Substitutions in a nanobody against a DUF448 domain-containing protein

A methionine at the end of a helix, close to the C-terminus, marked the binding site on this target, a DUF448 domain-containing protein from Mollicutes. Around it lay the helix face, a neighbouring strand and a short tail carrying a histidine. The binder was a nanobody (VHH). Every structure here was computed, and every verdict on binding came from a prediction about the interface, not from a measurement.

Target sequence: MKHTPLRTCLITREKLPKNQLLRIVKTKDQGVIFDSTGKMNGRGAYIKNDIKVIKKAKQKKLLSKHFETDVHASLYETLEAMCHDA

Starting nanobody: QVQLVESGGGLVQAGGTLKLSCAASGSVSNIVLMAWYRQAPGKQRELVASITINDGINYADSVKGRFTISKDNAENTLYLRMNSLKPEDTAVYYCKALILRGLKPYTYWGQGTQVTVSS

Predicted structure:
């Protein structure tokens, strides 16, 4: 059986394979950042790799609300760059 | 600095097959996304297929079932196998890589390879 573990998208609540999601981690030193390795320490959240979902999260500041801290603009820049206009 | 070099383009009859390659060289640590785009004369550049570091794959609807994206992490090479080619697939095909440097994303493009599909 070929599979990738499922995780819940923070924004849409969909359960999706991890490779269709972007992992974000609140770190002690660098704030809230994109976890490209999937191995960074800390509590993570997953967001669907979809430009509409990312733009909604940015517009409504949902990552800042979830992690209870400010989120640097470079995080949204990175998340948007990972997505595609389809 | 990063360089992307596409190869494998050419002239092919409709219904034919081509395999494109994109070799990435230079400071290529931490590539988080690679993709194929294409641009036909008079049209905007459009996504064809993408693959993430986590092996998440996305295809444009117009190529689903005909094209296959893959990568070789050891060689830092991206591939696109194009089957059942149609004249409307005629375009310059570009390779894109997204690399993270610290917290900042950087996008790199190849110079493109021409694909021409004759009827």
């Amino acid at each position: 059986m070929k599979h990738t573990p499922l995780r819940t998208c923070l924004i849409t609540r969909e359960k999706l394979p991890k490779n269709q999601l972007l992992r974000i981690v609140k770190t002690k030193d660098q704030g809230v950042i994109f976890d490209s390795t999937g191995k960074m320490n800390g509590r993570g959240a997953y967001i669907k790799n979809d430009i509409k979902v990312i733009k909604k999260a940015k517009q409504k500041k949902l990552l800042s609300k979830h992690f209870e801290t400010d989120v640097h603009a470079s995080l949204y820049e990175t998340l948007e760059a990972m997505c595609h206009d389809a | 600095q990063v360089q992307l070099v596409e190869s494998g383009g050419g002239l092919v009859q409709a219904g034919g097959t081509l395999k494109l390659s994109c070799a990435a060289s230079g400071s290529v640590s931490n590539i988080v996304l690679m993709a194929w785009y294409r641009q036909a004369p008079g049209k905007q550049r459009e996504l064809v297929a993408s693959i993430t570091i986590n092996d998440g794959i996305n295809y444009a609807d117009s190529v689903k079932g005909r094209f296959t994206i893959s990568k070789d992490n050891a060689e830092n090479t991206l591939y696109l196998r194009m089957n059942s080619l149609k004249p409307e697939d005629t375009a310059v095909y570009y390779c894109k890589a997204l690399i993270l440097r610290g917290l900042k994303p950087y996008t790199y493009w190849g110079q493109g390879t021409q694909v021409t599909v004759s009827s």

Residues are numbered sequentially along each chain, not by an antibody scheme. In the starting model, the nanobody's Val32 and Leu33 (CDR1), Thr52 (CDR2) and Leu98 (CDR3) surrounded target Met82. Its Leu33, Ser50 and framework Leu47 met target His84, while Leu100, Leu103 and Pro105 in CDR3 covered the helix and adjacent strand. All substitutions were in the nanobody. Each design was made from, and compared with, the current lead, which was initially the starting sequence.

1. The first design carried p.Val32Lys/p.Asp55Thr/p.Leu98Gln. Val32 had rested against target Ser36 and Met82, Leu98 against target Ala81 and Met82, and Asp55 in CDR2 had only grazed target Asn19. Predicted affinity was much lower, and the starting sequence remained the current lead. No reliable binding arrangement emerged. Putting polar groups in place of hydrophobic neighbours of the methionine was a plausible cause, although the substitutions were not tested separately.

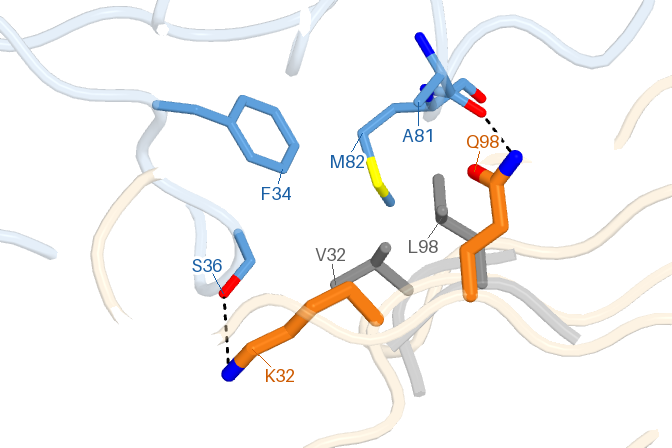
Nanobody p.Leu98Gln and p.Val32Lys near target Phe34, Ser36, Ala81 and Met82, with old side chains in gray, new ones in orange and target residues in blue. Only one of the repeated predictions is pictured each time, with dashes for its possible hydrogen bonds; the description keeps to bonds found in a majority of the models.

2. The substitution p.Asn30Asp put a negative charge on a CDR1 residue that had lightly brushed target Ser36. It was predicted to be harmless but brought no gain, so it was not kept. Asp30 made no consistent contact, and nanobody Val32 lost touch with target Met82. Position 30 probably contributed little in this setting.

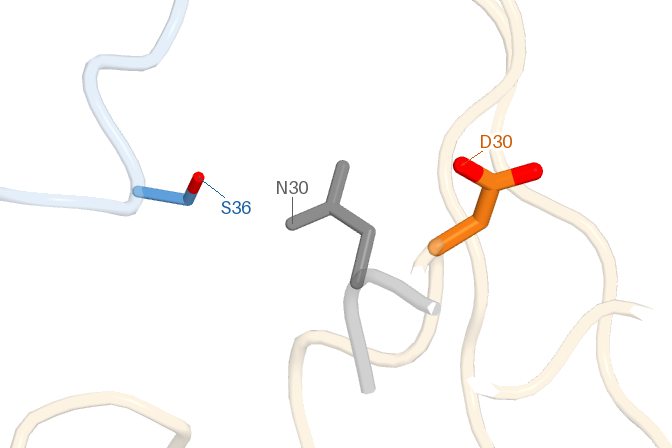
Nanobody p.Asn30Asp beside target Ser36.

3. In p.Asn58His/p.Lys104Tyr/p.Pro105Val, one CDR2 residue changed along with two in CDR3. Asn58 had been at the fringe of target His84, Lys104 at the fringe of target Glu77, and Pro105 had lain against target Glu77 and Thr78. The modelled interaction stayed about as strong, and the current lead stood. His58 now leaned on target His84, Tyr104 on Ser74 and Val105 on Thr78, while nanobody Val32 reached target Phe34. However, nanobody Ser50 lost its hydrogen bond to His84, and Leu100 left target Phe34 and Thr78. The gains and losses may have cancelled.

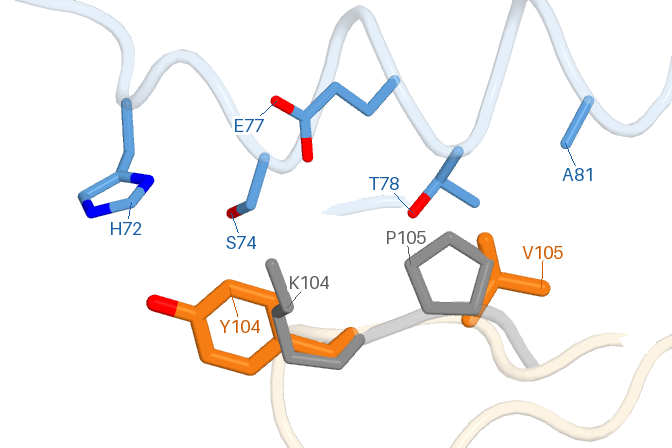
Nanobody p.Pro105Val and p.Lys104Tyr with target Ser74, Glu77 and Thr78.

4. Both parts of p.Asn30Ser/p.Leu33Pro fell in CDR1, where Asn30 had skimmed target Ser36 and Leu33 had spanned target Met82 and His84. The predicted effect was strongly negative, and the pair was dropped. The nanobody could not be placed with confidence. Proline was the likelier culprit, since it restricts the backbone, lacks an amide hydrogen and cannot match the reach of leucine.

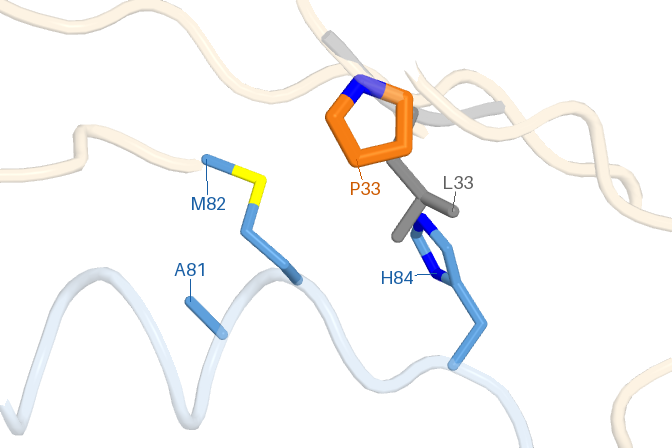
Nanobody p.Leu33Pro next to target Ala81, Met82 and His84.

5. Next came p.Val32Tyr/p.Lys96Ile. Val32 had sat against target Ser36 and Met82, whereas Lys96 in CDR3 had hardly reached target Ala81. This design underperformed the current lead badly in silico and yielded no trustworthy complex. A tyrosine ring may have been too large for the space beside the methionine, though the lost lysine could also have mattered.

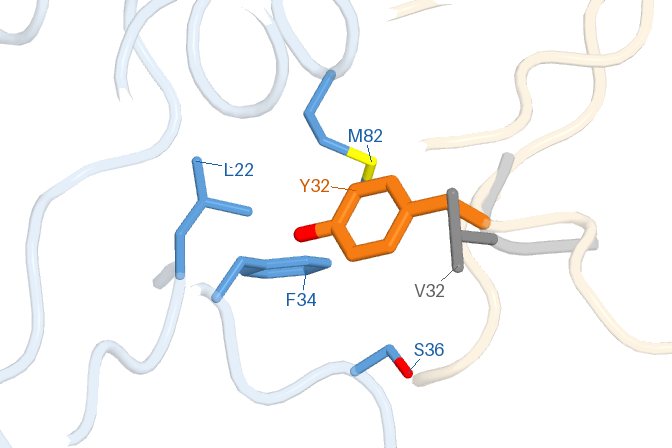
Nanobody p.Val32Tyr, laid onto the earlier design's pose, among target Leu22, Phe34, Ser36 and Met82.

6. The pair p.Asp55Thr/p.Pro105His altered a marginal contact with target Asn19 and the proline lying on target Glu77 and Thr78. Predicted affinity was lower, so neither was retained. Thr55 had no stable partner. His105 kept the proline's contacts and added target Ala81, but nanobody Ser50 lost its hydrogen bond to target His84, and Leu103 came away from target Ile33. The larger ring may have shifted the nanobody, gaining contact locally at a cost elsewhere.

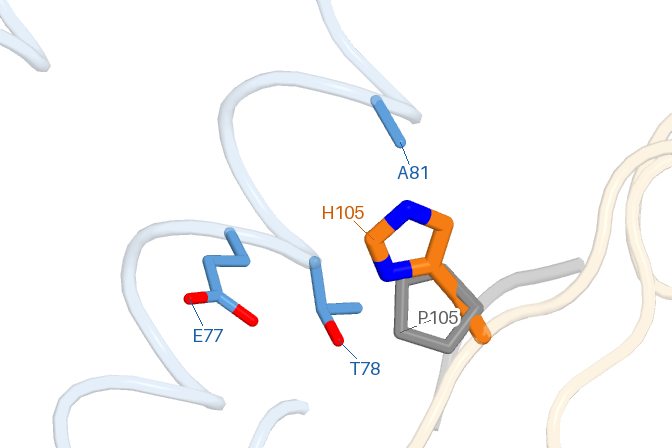
Nanobody p.Pro105His over target Glu77, Thr78 and Ala81.

7. The design p.Val32Ala/p.Leu33Glu/p.Leu103Ile changed both CDR1 neighbours of target Met82, which had also touched Ser36 and His84 respectively. Leu103 had lain against target Ile33 and hydrogen-bonded through its backbone to target Thr78. The combination was predicted to be very harmful and was discarded. With no credible complex to inspect, the reasons were conjectural: alanine offered less hydrophobic surface, and glutamate brought negative charge to the C-terminal end of a helix, where backbone carbonyls make it unfavourable.

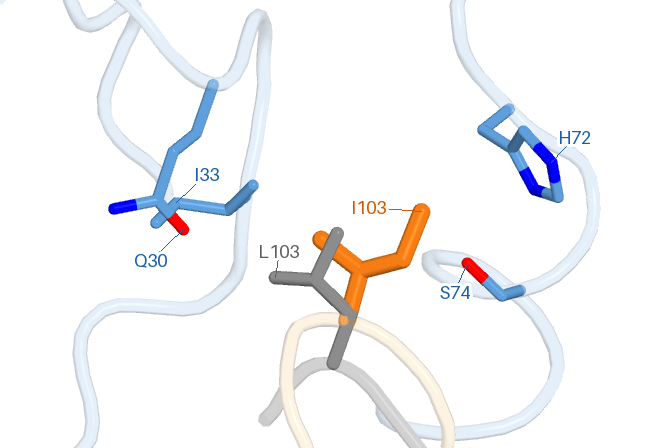
Nanobody p.Leu103Ile near target Gln30, Ile33, His72 and Ser74.

8. On its own, p.Ser50Tyr replaced the small CDR2 residue that had hydrogen-bonded to target His84. The modelled interaction got weaker, and serine stayed. Tyr50 pressed against the histidine without forming that bond. Its ring apparently could not make up for a short, well-placed hydroxyl, or was too bulky here.

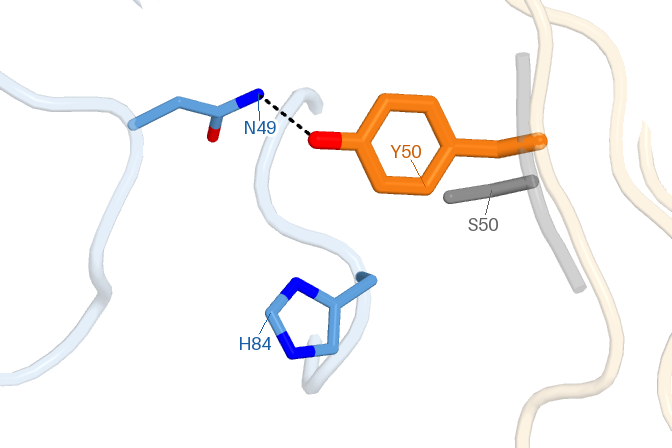
Nanobody p.Ser50Tyr with target Asn49 and His84.

9. With p.Leu33Thr/p.Asn58Leu/p.Leu103Val, each CDR changed. Leu33 had covered target Met82 and His84, Asn58 had just reached His84, and Leu103 had met target Ile33 and, by a backbone hydrogen bond, Thr78. The predicted effect was negative, leaving the current lead in place. Leu58 settled against target His84, and nanobody Tyr37 gained a hydrogen bond to it. Val103 kept Ile33 but lost the bond to Thr78. Thr33 scarcely reached Met82, and nanobody Thr52 lost it altogether, suggesting that extra contact with the histidine did not compensate for uncovering the methionine.

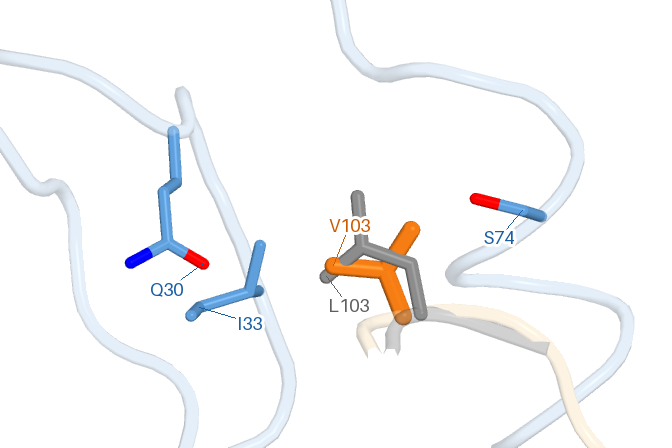
Nanobody p.Leu103Val beside target Gln30, Ile33 and Ser74.

10. The single substitution p.Val32Ile added one carbon to the side chain touching target Ser36 and Met82. Predicted affinity was higher, and this design became the current lead. Ile32 kept Met82 and exchanged Ser36 for target Phe34, which nanobody Leu100 no longer touched. A slightly longer aliphatic group probably fitted the hydrophobic space between phenylalanine and methionine more closely. Here the gain could be assigned to one substitution.

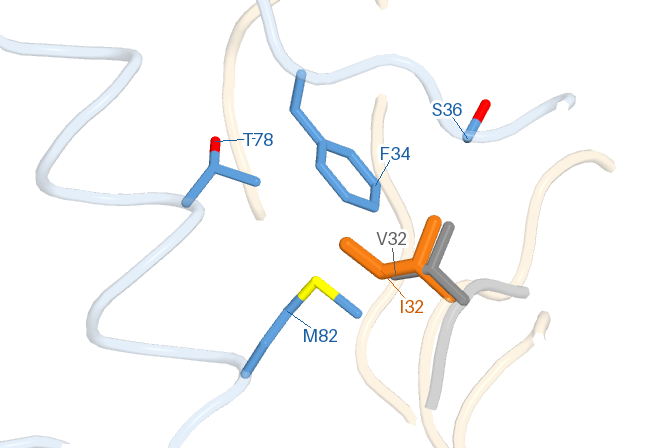
Nanobody p.Val32Ile among target Phe34, Ser36, Thr78 and Met82.

11. The new lead received p.Ile32Ser/p.Asp55His/p.Pro105Tyr. Ile32 had bridged target Phe34 and Met82, the backbone of Asp55 had hydrogen-bonded to target Asn19, and Pro105 had rested on target Glu77 and Thr78. The modelled interaction became far weaker, and all three were dropped. No dependable arrangement was found. A small polar serine would have left the hydrophobic space unfilled, although either new ring might have contributed.

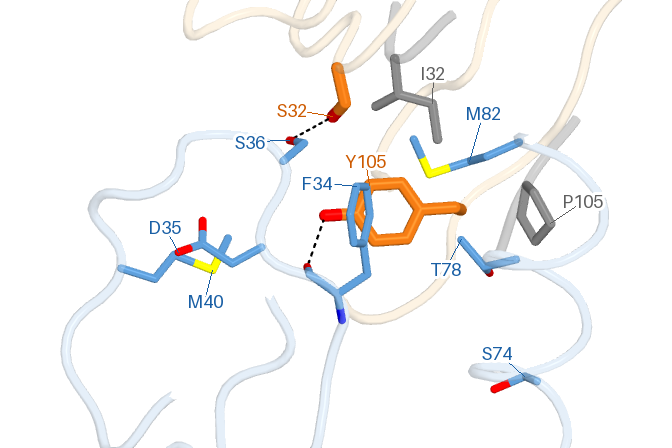
Nanobody p.Pro105Tyr and p.Ile32Ser with target Phe34, Ser36, Ser74, Thr78 and Met82.

12. In p.Leu33Gln, a neutral amide replaced the leucine lying across target Met82 and His84. This was predicted to be harmful, and the current lead was unchanged. Gln33 stayed against Met82 and hydrogen-bonded to its backbone, but no longer touched His84. The new bond may have been too little to repay the lost contact and the cost of stripping water from the amide.

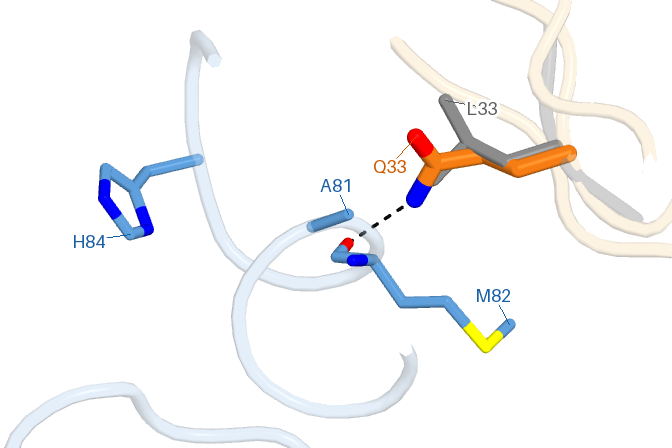
Nanobody p.Leu33Gln beside target Ala81, Met82 and His84.

13. The set p.Ile32Phe/p.Leu33His/p.Leu103Phe turned three aliphatic residues into aromatic ones. Ile32 had contacted target Phe34 and Met82, Leu33 target Met82 and His84, and Leu103 target Ile33. In silico, the design underperformed by a wide margin and was set aside. Its placement on the target was uncertain. Rigid rings may have crowded these sites, consistent with the earlier design containing Tyr32, but neither design isolated that position.

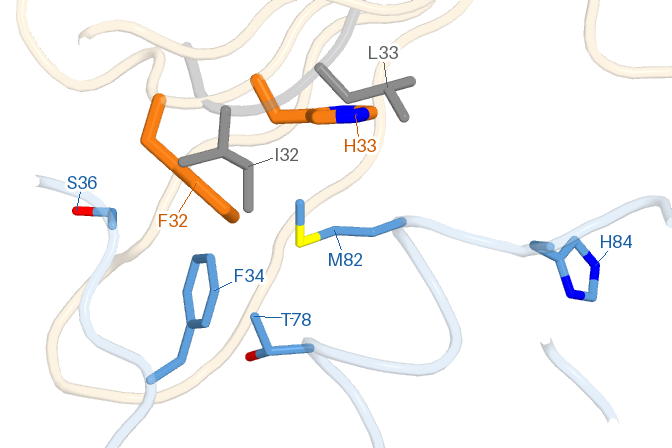
Nanobody p.Ile32Phe and p.Leu33His near target Phe34, Met82 and His84.

14. Another design combined p.Ala35Gly/p.Gly56Pro/p.Pro105Arg. Ala35 in CDR1 had been in slight contact with target His84, Gly56 in CDR2 with target Asn19 and Gln20, and Pro105 had sat on target Glu77 and Thr78. Predicted affinity fell sharply, so the current lead held. No convincing complex formed in the model. Every substitution added or removed a glycine or proline, so altered backbone shape could have outweighed any attraction between arginine and Glu77.

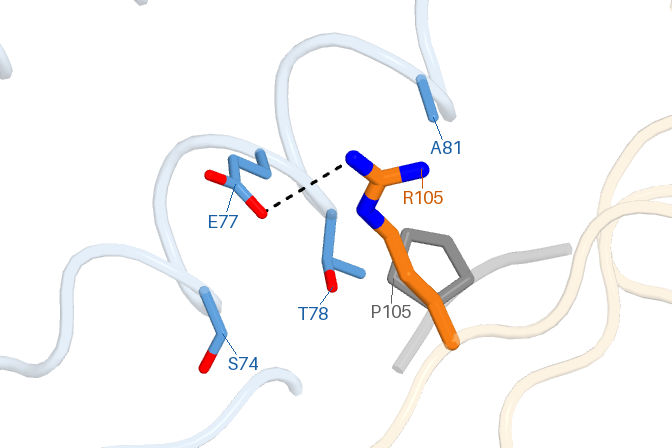
Nanobody p.Pro105Arg near target Ser74, Glu77, Thr78 and Ala81.

15. The substitutions p.Leu33Lys/p.Asn58Tyr replaced the leucine on target Met82 and His84 and an asparagine that had no consistent contact in the current lead. Together they were predicted to be helpful, and both were carried forward. Lys33 lay along Met82 and hydrogen-bonded to the backbone of target Ala81, Met82 and Cys83. Tyr58 rested against target His84, and nanobody Asn54 gained hydrogen bonds to the backbone of target Lys18 and Leu21. Lysine probably suited the helix end because its long hydrocarbon stem covered the methionine while its positive tip met exposed carbonyls. Glutamine had lacked that charge, and also had no Tyr58 to take over the histidine contact, so the credit could not be divided.

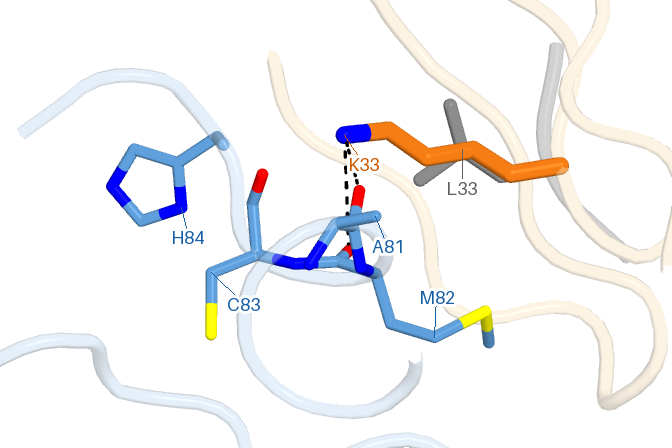
Nanobody p.Leu33Lys with target Ala81, Met82, Cys83 and His84.

16. In p.Thr52Phe/p.Leu98Val, one neighbour of target Met82 grew and another shrank; Leu98 had also touched target Ala81. The predicted effect was large and negative, and the pair was rejected. Phe52 contacted target Asn49 as well as Met82, but Val98 lost Met82 and only grazed Ala81. Nanobody Pro105 gained Ala81, while Asn30 lost a hydrogen bond to target Ser36 and Asn54 lost its bond to target Lys18. Valine may have been too short, the ring may have displaced the loops, or both.

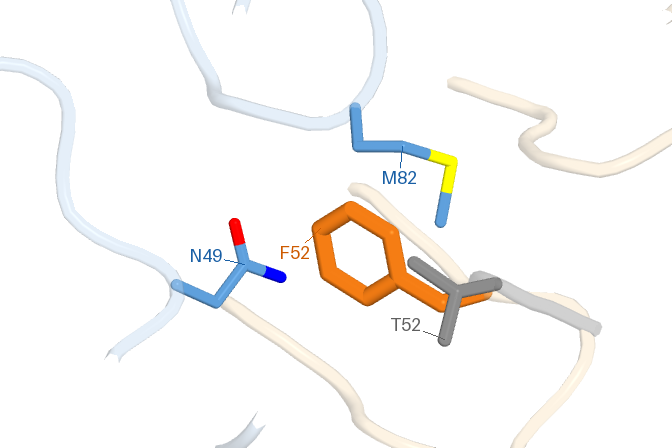
Nanobody p.Thr52Phe beside target Asn49 and Met82.

17. The design p.Ile53His/p.Lys104Arg/p.Pro105Ser changed a CDR2 residue resting on target Ser36, a lysine by now salt-bridged to target Glu77, and the proline on target Glu77 and Thr78. It outperformed the current lead in silico and replaced it. His53 touched target Phe34 as well as Ser36, Ser105 lay against target Thr78 and hydrogen-bonded to it, and nanobody Asn54 gained contact with target Asn19. Arg104 only skimmed the helix, without the salt bridge, and nanobody Leu100 left Thr78. The contacts made by His53 and Ser105 plausibly outweighed these losses, though neither was tested alone.

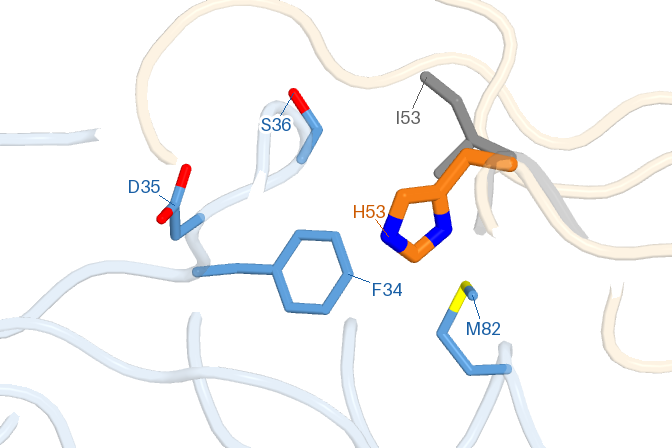
Nanobody p.Ile53His near target Phe34, Asp35, Ser36 and Met82.

That design was the best overall, differing from the start by p.Val32Ile/p.Leu33Lys/p.Ile53His/p.Asn58Tyr/p.Lys104Arg/p.Pro105Ser. Its predicted affinity was much higher than that of the starting nanobody, and its interface was modelled with confidence.

Final nanobody: QVQLVESGGGLVQAGGTLKLSCAASGSVSNIIKMAWYRQAPGKQRELVASITHNDGIYYADSVKGRFTISKDNAENTLYLRMNSLKPEDTAVYYCKALILRGLRSYTYWGQGTQVTVSS

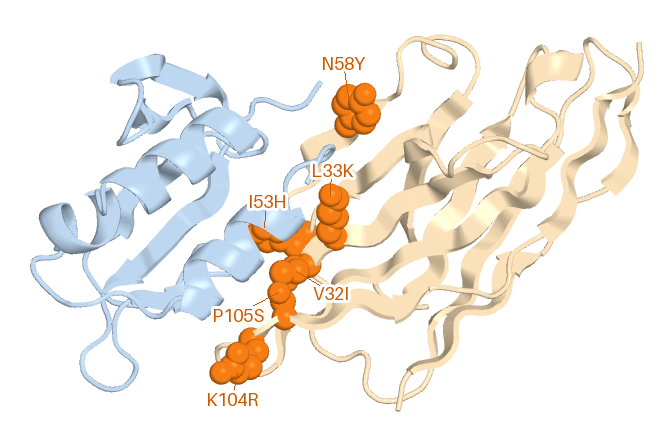
The whole final complex, with the target in pale blue, the nanobody in pale orange and the side chains that differ from the start as orange spheres.

The predictions favored a binder that enclosed target Met82. That meant a medium-sized aliphatic residue at nanobody position 32, with isoleucine also reaching target Phe34, supported by Thr52 and Leu98. At position 33 they favored a long, positively charged side chain able to cover the methionine and bond to the backbone at the helix end, paired with Tyr58, which joined Leu47 against target His84.

Around this core, the favored nanobody placed His53 against target Phe34 and Ser36, and Leu103 against target Ile33 with a backbone hydrogen bond to Ser74. Small polar residues supplied further hydrogen bonds: Asn30 to target Ser36, Asn54 to the backbone of target Lys18 and Leu21, and Ser105 to target Thr78. A salt bridge to target Glu77 appeared dispensable.

The clearest substitutions to avoid, each tested alone, were tyrosine at nanobody position 50 and glutamine at 33. The predictions also disfavored designs with tiny, polar or aromatic residues at 32; proline, glutamate, threonine or histidine at 33; a shorter or polar residue at 98; phenylalanine at 52; or histidine, tyrosine or arginine at 105. Those warnings came from combined substitutions and were less certain for any one position.